The target is a YciI family protein from Burkholderiaceae: MEKKYFIFRGIDYAGSKWMREQLLPEHRIYVRKSGAVKMVHGGPLYDEAEEAIGSCLILEADSSADVGKWLSAEPFFHAGLFAITSVDCWGWTYGR

The starting binder is an antibody Fv, numbered sequentially along each chain: VH: EVKLEESGGGLVQPGGSMKLSCAASGFDITNMVMDWVRQSPEKGLEWVAEISSKSLGYAIHYAESVKGRFTVSRDDSKSSVYLQMNSLRAEDTGIYYCSGLRGGYWGQGTLVTVSA VL: QVVLTQSPGIMSASPGEKVTITCSASSSLSYIYWFQQKPGTSPKLWIYSSSKLMSGVPARFRGSGSGTSYSLTISRMEAEDAATYYCQQNRKYPYTFGGGTKLEIK

Computed backbone of the complex, before any changes:
Amino acid sequence: MEKKYFIFRGIDYAGSKWMREQLLPEHRIYVRKSGAVKMVHGGPLYDEAEEAIGSCLILEADSSADVGKWLSAEPFFHAGLFAITSVDCWGWTYGR
Amino acid sequence: EVKLEESGGGLVQPGGSMKLSCAASGFDITNMVMDWVRQSPEKGLEWVAEISSKSLGYAIHYAESVKGRFTVSRDDSKSSVYLQMNSLRAEDTGIYYCSGLRGGYWGQGTLVTVSA
Amino acid sequence: QVVLTQSPGIMSASPGEKVTITCSASSSLSYIYWFQQKPGTSPKLWIYSSSKLMSGVPARFRGSGSGTSYSLTISRMEAEDAATYYCQQNRKYPYTFGGGTKLEIK
């Protein structure tokens, strides 16, 4: 059975840097867990002043439903940190 | 300018009903977890209810003191959260705030007075 | 539910005086929040994660503690610090606040 990849992008609410800082340790633990969803790449998004304003994650999973369930328990997402979110099915053709 | 504004407060008799609104302007609350918090001289700040976002399944939690009498809801197309209050009691008197992002955002509050 | 007990309920301090407000939890928590509220205004998140200051909070404020015992300290009281301070836990439903500490300037 062939694994699929998904790109998650989340942009934080204005004035929420404190919340990102608070939740970062729990986030790091969560994204390293083995399970139905595996984070294969991830990191913050930055603005032009090099301040963290969001997250981008590349997720390996069987379905978008699995990704949705995984996100619902992810500390940043669960806290409502992200003003804008997207999940796209993603083709990993280079850099494997 | 980012703003939360409560409305709908006023005077109501014990046993009566009232619906509060919280409208967001200058930002989209669709993904924000929203809370109602009330304040009275006797109890200070008291958490009342929480409603999560659509992506979190609109999960709802209530304080025990209001469970079964209050209903929290939201309408994301209007950037609004509501608190339907039924079977009101004198102890429900207070200033009602809506709050977002775990207390990072607060409205200015609306006064609810439950008095015979 | 987790009961938060603040002490004292009310206190006065002279300018320059060190102030300590305590918050005791009925069960262990990983962290708490502190809110500042001035008369006629909404609460403001002041300290998060027990010890981290929100942007714009003066450096004379300090939060500390863990488990069941937490404190907010002002190293040198200023007139603008007169307010009511509330601790909050948001780790376990129902979320709860402390009863508040009204801090007045002498």

The heavy chain meets the target's loop around Tyr13 and a second stretch running from Ser72 to Ala83. The light chain lies against the target's helical residues Trp18, Glu21, Gln22 and Glu26. Each mutant is made from, and compared with, the best design so far, called the parent. All structures and outcomes here are computed predictions, not measurements.

Light-chain Tyr31Pro is predicted to be affinity-neutral. In CDR-L1, the tyrosine packs against target Gln22 and hydrogen-bonds to it, whereas proline only grazes it. The backbone of light-chain Ser49 gains a hydrogen bond to Gln22, which may offset the loss. The parent is kept.

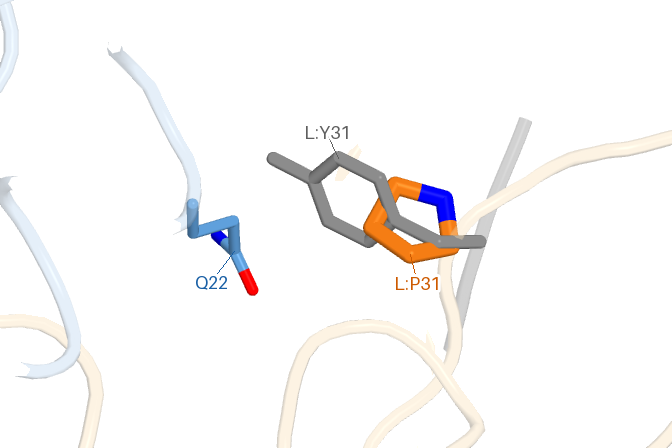
Light-chain Tyr31Pro beside target Gln22, with the old side chain in gray, the new one in orange and the target in blue. The close-ups each come from a single predicted structure, whose polar contacts are dashed; only those that persist from model to model count as bonds in the text.

Heavy-chain Asn31Trp shows greatly reduced predicted binding. This CDR-H1 asparagine packs on target Tyr13, bonds to it through its own backbone, and hydrogen-bonds to the backbone of target Phe82 and Ala83. The mutant cannot be placed reliably on the target, so its contacts are unknown, but a bulky indole is probably a poor substitute for a small amide here.

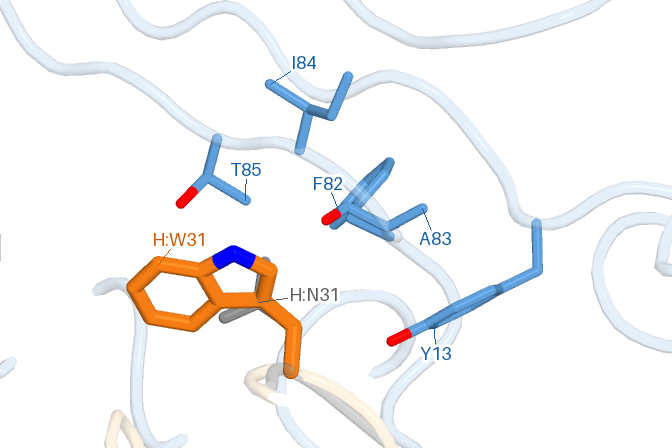
Heavy-chain Asn31Trp with target Tyr13, Phe82 and Ala83.

Modelled binding after heavy-chain Met32Tyr is far worse than the parent's. Methionine packs against target Tyr13 while its backbone hydrogen-bonds to the same residue. Again no trustworthy complex emerges, suggesting that a rigid ring does not fit where the flexible chain does.

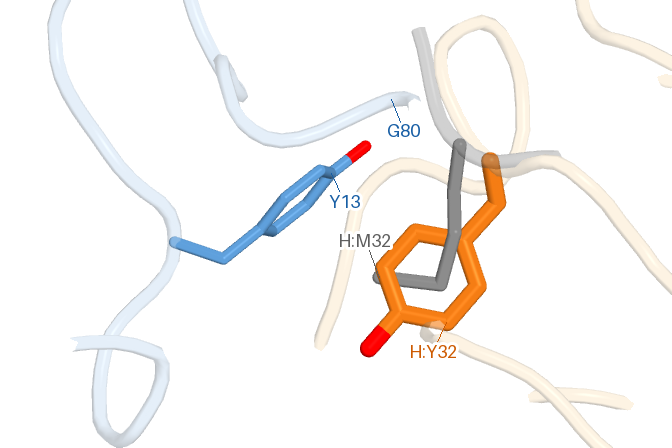
Heavy-chain Met32Tyr with target Tyr13 and Gly80.

Heavy-chain Val33Ile is predicted to enhance affinity. Valine, also in CDR-H1, only brushes target His78 and Ala79, while isoleucine packs against Ala79. The extra carbon probably closes a small gap while preserving the branched shape. This mutant becomes the parent.

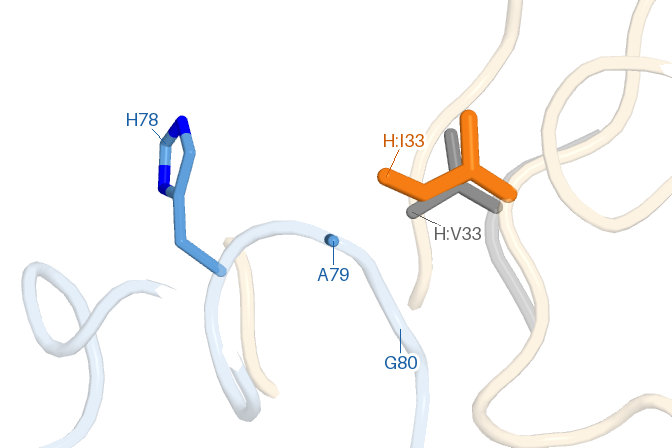
Heavy-chain Val33Ile with target His78, Ala79 and Gly80.

Heavy-chain Met32Ile shows reduced predicted binding and is dropped. Isoleucine retains both the backbone hydrogen bond and the packing with target Tyr13, so the contacts do not explain the loss. Its branching may suit the space less well than methionine's linear chain.

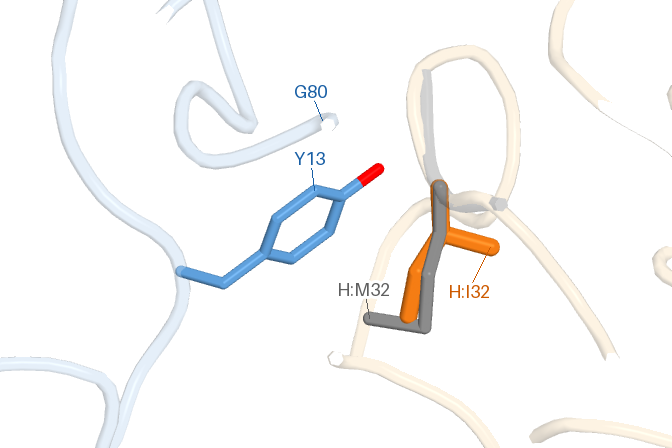
Heavy-chain Met32Ile with target Tyr13 and Gly80.

Computed binding after heavy-chain Leu101Met is on par with the parent's. In CDR-H3, leucine packs on target Tyr13, Ser16 and Met19. Methionine gives up Ser16 and reaches Gly80 and Leu81 instead, apparently an even trade, and leucine stays.

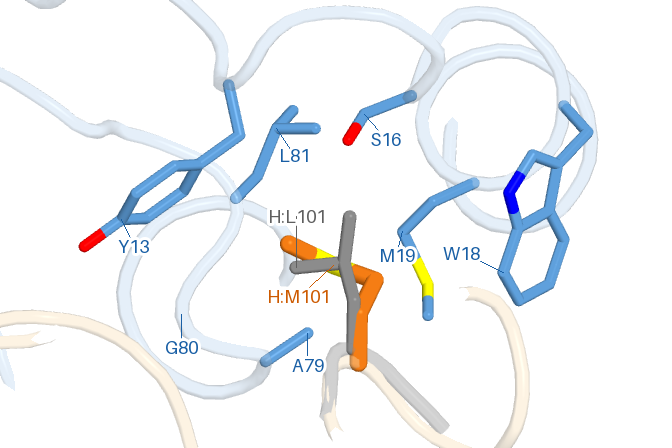
Heavy-chain Leu101Met with target Tyr13, Ser16, Met19, Gly80 and Leu81.

Light-chain Tyr48Phe + Ser49Arg is predicted to reduce affinity sharply. At framework position 48, phenylalanine packs on target Trp18, Glu21 and Gln22 but lacks the hydroxyl that bonded to Glu21. In CDR-L2, serine's hydrogen bond to Gln22 gives way to an arginine that packs on Gln22, bonds to its backbone and forms a salt bridge with target Glu26. Light-chain Lys52 also pairs with Glu21.

Elsewhere, heavy-chain Leu56 loses target Ser72, heavy-chain Leu101 loses target Tyr13, and light-chain Tyr31 no longer hydrogen-bonds to Gln22. The new salt bridges may come at the price of the wider fit, though neither mutation can be singled out.

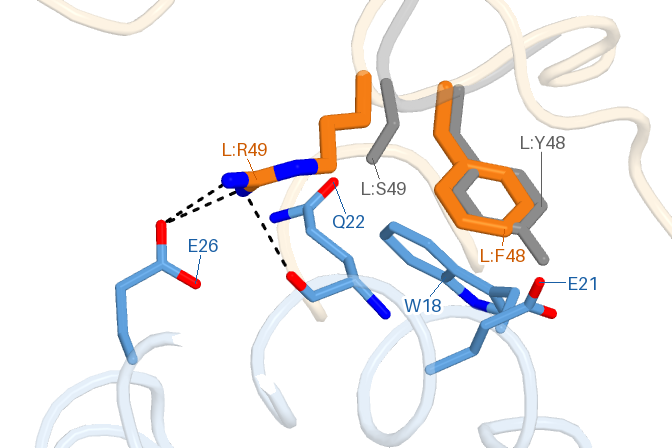
Light-chain Tyr48Phe + Ser49Arg with target Trp18, Glu21, Gln22 and Glu26.

Heavy-chain Leu56Met shows essentially unchanged predicted binding. Both side chains pack from CDR-H2 onto target Ser72, Phe77 and His78, so this patch seems to accept either aliphatic shape. The parent stands.

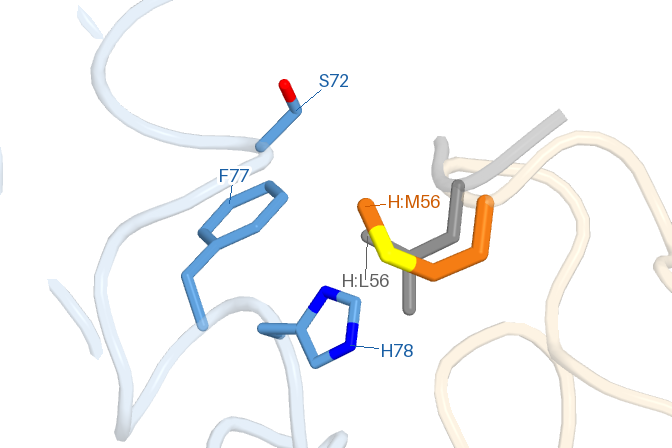
Heavy-chain Leu56Met with target Ser72, Phe77 and His78.

Modelled binding after heavy-chain Met32Phe + Leu56Tyr falls far below the parent's. Rings replace the methionine against target Tyr13 and the leucine against target Ser72, Phe77 and His78, and the resulting complex is too uncertain to interpret. The earlier Met32Tyr result makes position 32 a suspect, without clearing position 56.

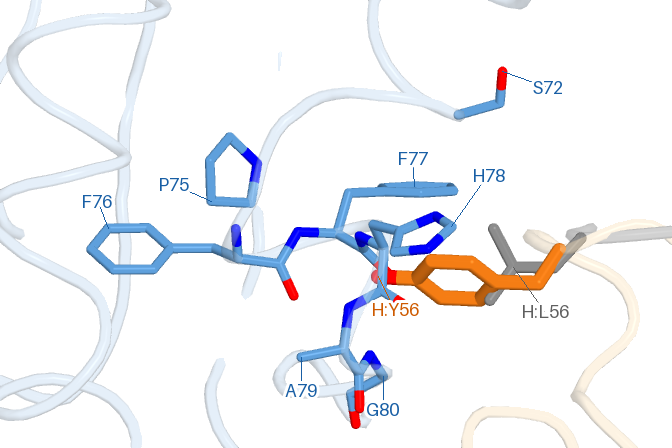
Heavy-chain Leu56Tyr, laid onto the parent's pose, with target Ser72, Phe77 and His78.

Light-chain Ile32Val + Tyr33Ile is predicted to enhance affinity. Position 32 of CDR-L1 has no stable contact with the target in either form. At 33, tyrosine packs on target Trp18 and Gln22 and hydrogen-bonds to Gln22, whereas isoleucine keeps only the Gln22 packing.

Around them, light-chain Tyr48 now packs on target Glu21, the light-chain Ser49 backbone bonds to Gln22, and heavy-chain Ile33 reaches target Gly80. Heavy-chain Phe27 loses target Tyr13, and heavy-chain Asn31 loses its bond to target Phe82. The smaller side chains may let the antibody settle differently. Both mutations are carried forward, their separate shares unknown.

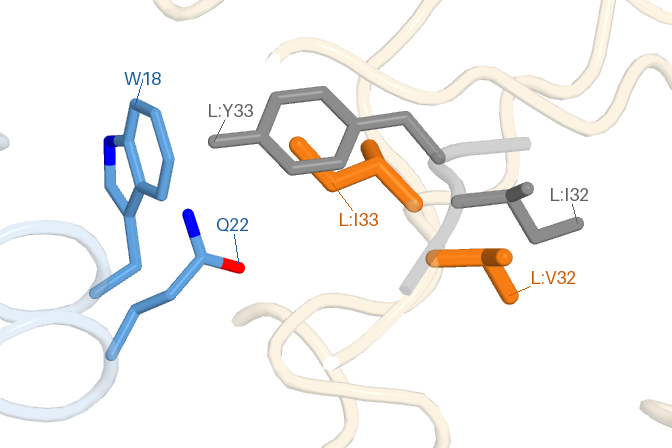
Light-chain Ile32Val + Tyr33Ile with target Trp18 and Gln22.

Light-chain Tyr31Leu + Ser49Arg shows greatly reduced predicted binding. Leucine packs on target Gln22 as tyrosine did. Arginine keeps the backbone hydrogen bond to Gln22 and adds packing on Gln22 and target Pro25, while heavy-chain Asn31 regains its bond to target Phe82. These contacts do not account for the drop, but this is another unfavorable pair containing Ser49Arg.

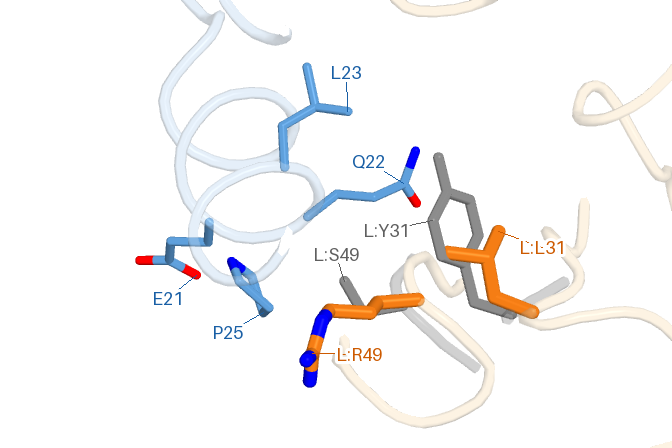
Light-chain Tyr31Leu + Ser49Arg with target Glu21, Gln22 and Pro25.

Computed binding after light-chain Ser49Lys + Arg91Glu is far worse than the parent's. Lysine puts a long cation where serine's backbone bonds to target Gln22. In CDR-L3, glutamate replaces the arginine that forms a salt bridge with target Glu26. The mutant has no dependable placement, and either crowding at 49 or charge repulsion at 91 could contribute.

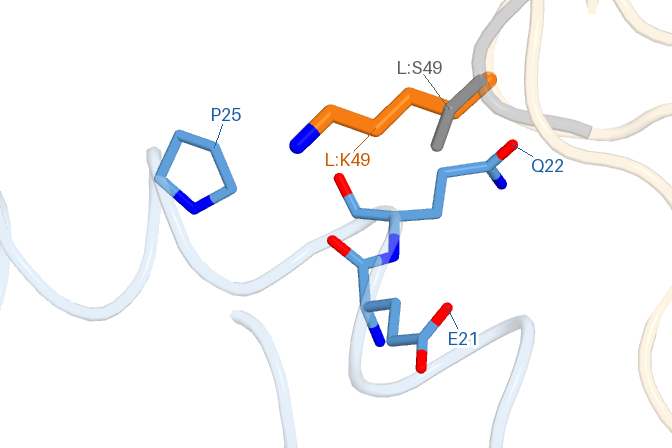
Light-chain Ser49Lys, laid onto the parent's pose, with target Glu21, Gln22 and Pro25.

Heavy-chain Leu56Phe is predicted to reduce affinity. The ring still packs on target Ser72, Phe77 and His78, and heavy-chain Asn31 recovers its bond to target Phe82. However, heavy-chain Ile33 loses target Gly80 and heavy-chain Ser55 loses Phe77. Unlike methionine, the ring may hold its neighbors away from the surface.

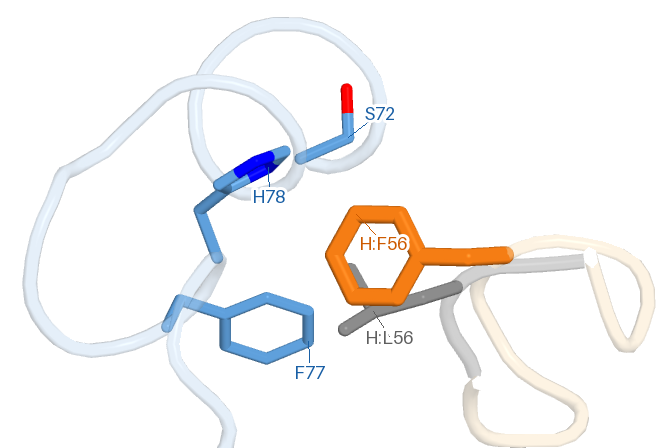
Heavy-chain Leu56Phe with target Ser72, Phe77 and His78.

Heavy-chain Asn31Thr + Tyr105Trp shows reduced predicted binding. Threonine hydrogen-bonds to target Tyr13 and the backbone of Phe82 and Ala83, and packs on Ala83, but lacks asparagine's backbone bond and packing with Tyr13. In CDR-H3, tryptophan packs on Tyr13 but forfeits tyrosine's hydrogen bond to the backbone of target Ala14. Light-chain Tyr48 also stops packing on target Glu21. Either mutation could be responsible, and neither is kept.

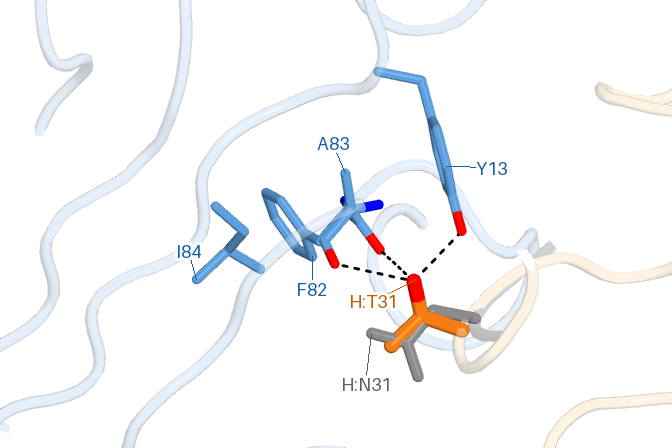
Heavy-chain Asn31Thr with target Tyr13, Phe82 and Ala83.

Modelled binding after light-chain Ile33Glu + Arg91Phe is on par with the parent's. Glutamate exchanges packing on target Gln22 for a hydrogen bond, while phenylalanine gives up the salt bridge with target Glu26 and finds no lasting partner. The contacts gained and lost elsewhere with Ile32Val + Tyr33Ile revert to their earlier state. The salt bridge thus seems dispensable, at least in this combination, but the parent is retained.

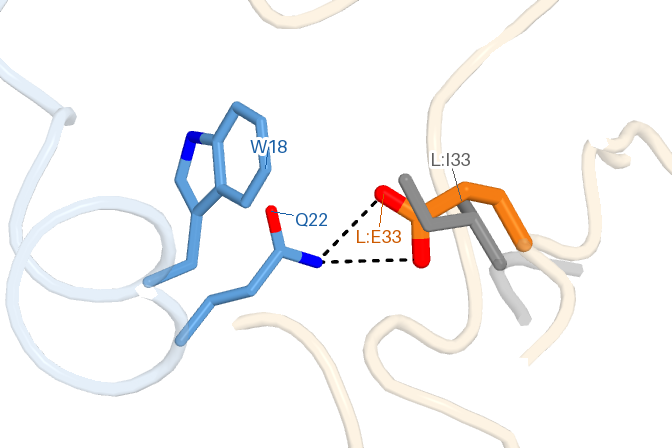
Light-chain Ile33Glu with target Trp18 and Gln22.

Heavy-chain Ser53Phe + light-chain Tyr95Val is predicted to enhance affinity. The CDR-H2 serine makes no stable contact, whereas phenylalanine packs on target Phe77 and Gly80, the latter no longer touched by heavy-chain Ile33. A ring is well suited to covering an aromatic neighbor and a glycine's exposed backbone. Light-chain position 95, in CDR-L3, has no stable contact before or after. The new packing is a plausible explanation, although an indirect effect of valine cannot be excluded. The pair joins the parent.

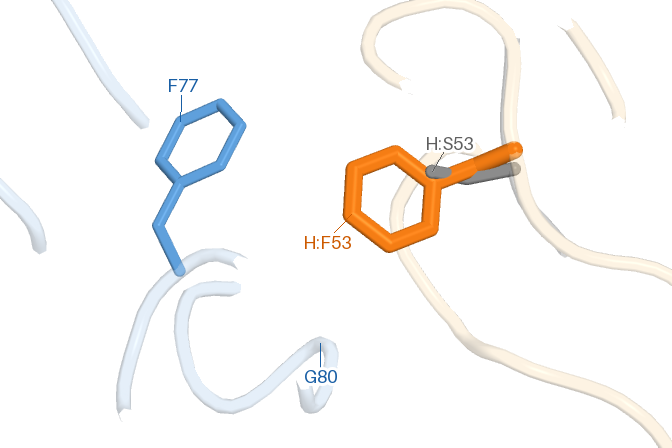
Heavy-chain Ser53Phe with target Phe77 and Gly80.

Light-chain Met54Ile shows about the same predicted binding as the parent. Both residues pack from CDR-L2 onto target Trp18, whose broad ring seems to accept either hydrophobic shape. Methionine stays.

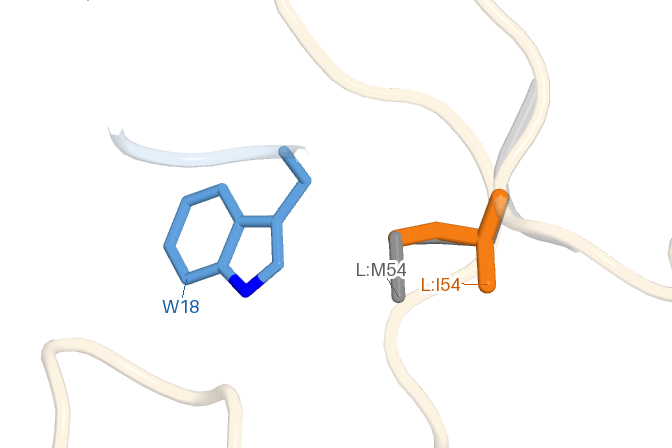
Light-chain Met54Ile with target Trp18.

Computed binding after heavy-chain Phe53Ser + light-chain Ile33Tyr is far worse than the parent's. Both restore starting residues. Serine abandons target Phe77 and Gly80, while tyrosine recovers its packing on target Trp18 and its hydrogen bond to Gln22. Some other starting contacts return, but heavy-chain Leu56 loses target Ser72 and the light-chain Ser49 backbone loses Gln22. Since light-chain Val32 and Val95 remain, those valines appear insufficient to sustain the gains. The parent is kept.

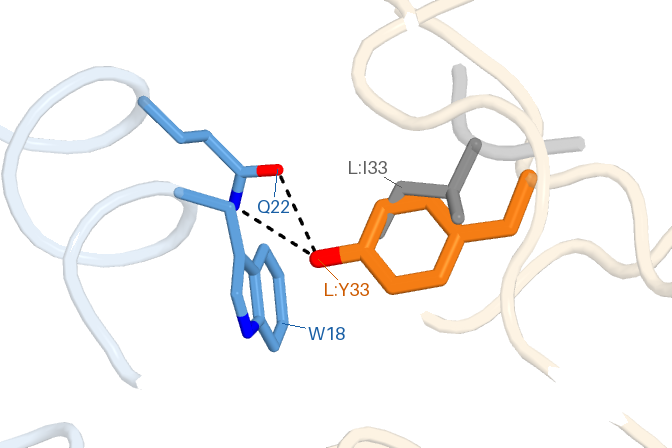
Light-chain Ile33Tyr with target Trp18 and Gln22.

The best design overall carries heavy-chain Val33Ile + Ser53Phe and light-chain Ile32Val + Tyr33Ile + Tyr95Val. It has a confidently modelled interface and is predicted to bind far better than the starting antibody: VH: EVKLEESGGGLVQPGGSMKLSCAASGFDITNMIMDWVRQSPEKGLEWVAEISFKSLGYAIHYAESVKGRFTVSRDDSKSSVYLQMNSLRAEDTGIYYCSGLRGGYWGQGTLVTVSA VL: QVVLTQSPGIMSASPGEKVTITCSASSSLSYVIWFQQKPGTSPKLWIYSSSKLMSGVPARFRGSGSGTSYSLTISRMEAEDAATYYCQQNRKYPVTFGGGTKLEIK

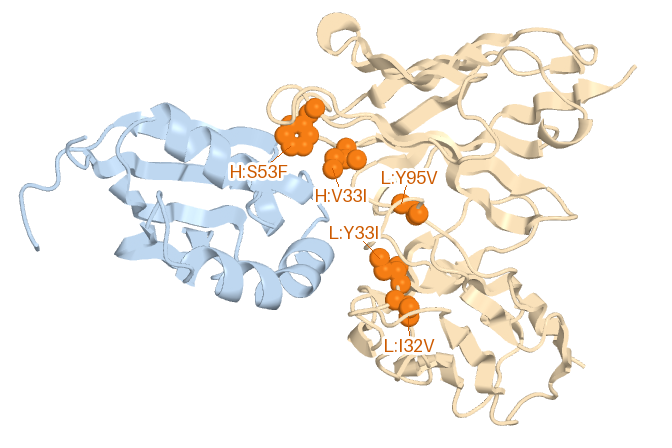
The final complex, with the target in pale blue, the binder in pale orange and the side chains that differ from the start as orange spheres.

Around target Tyr13, the predictions favor keeping heavy-chain Asn31, Met32 and Tyr105 for their hydrogen bonds and packing, with leucine or methionine at heavy-chain 101. Tryptophan at 31 and aromatic or branched replacements at 32 are best avoided. Across target Phe77 to Gly80, they favor added hydrophobic contact in specific places on the heavy chain: isoleucine at 33, phenylalanine at 53, and leucine or methionine, rather than a ring, at 56.

Along the target helix bearing Trp18 and Gln22, the predictions favor keeping light-chain Tyr48 and the small Ser49, with methionine or isoleucine at 54 and isoleucine over tyrosine at 33, a preference seen only in paired mutations. Light-chain Arg91 complements target Glu26 but may be replaceable. Every mutant with arginine or lysine at light-chain 49 fares far worse in the models, though each carries a second mutation. Overall, the predictions favor side chains that fill gaps without dislodging their neighbors.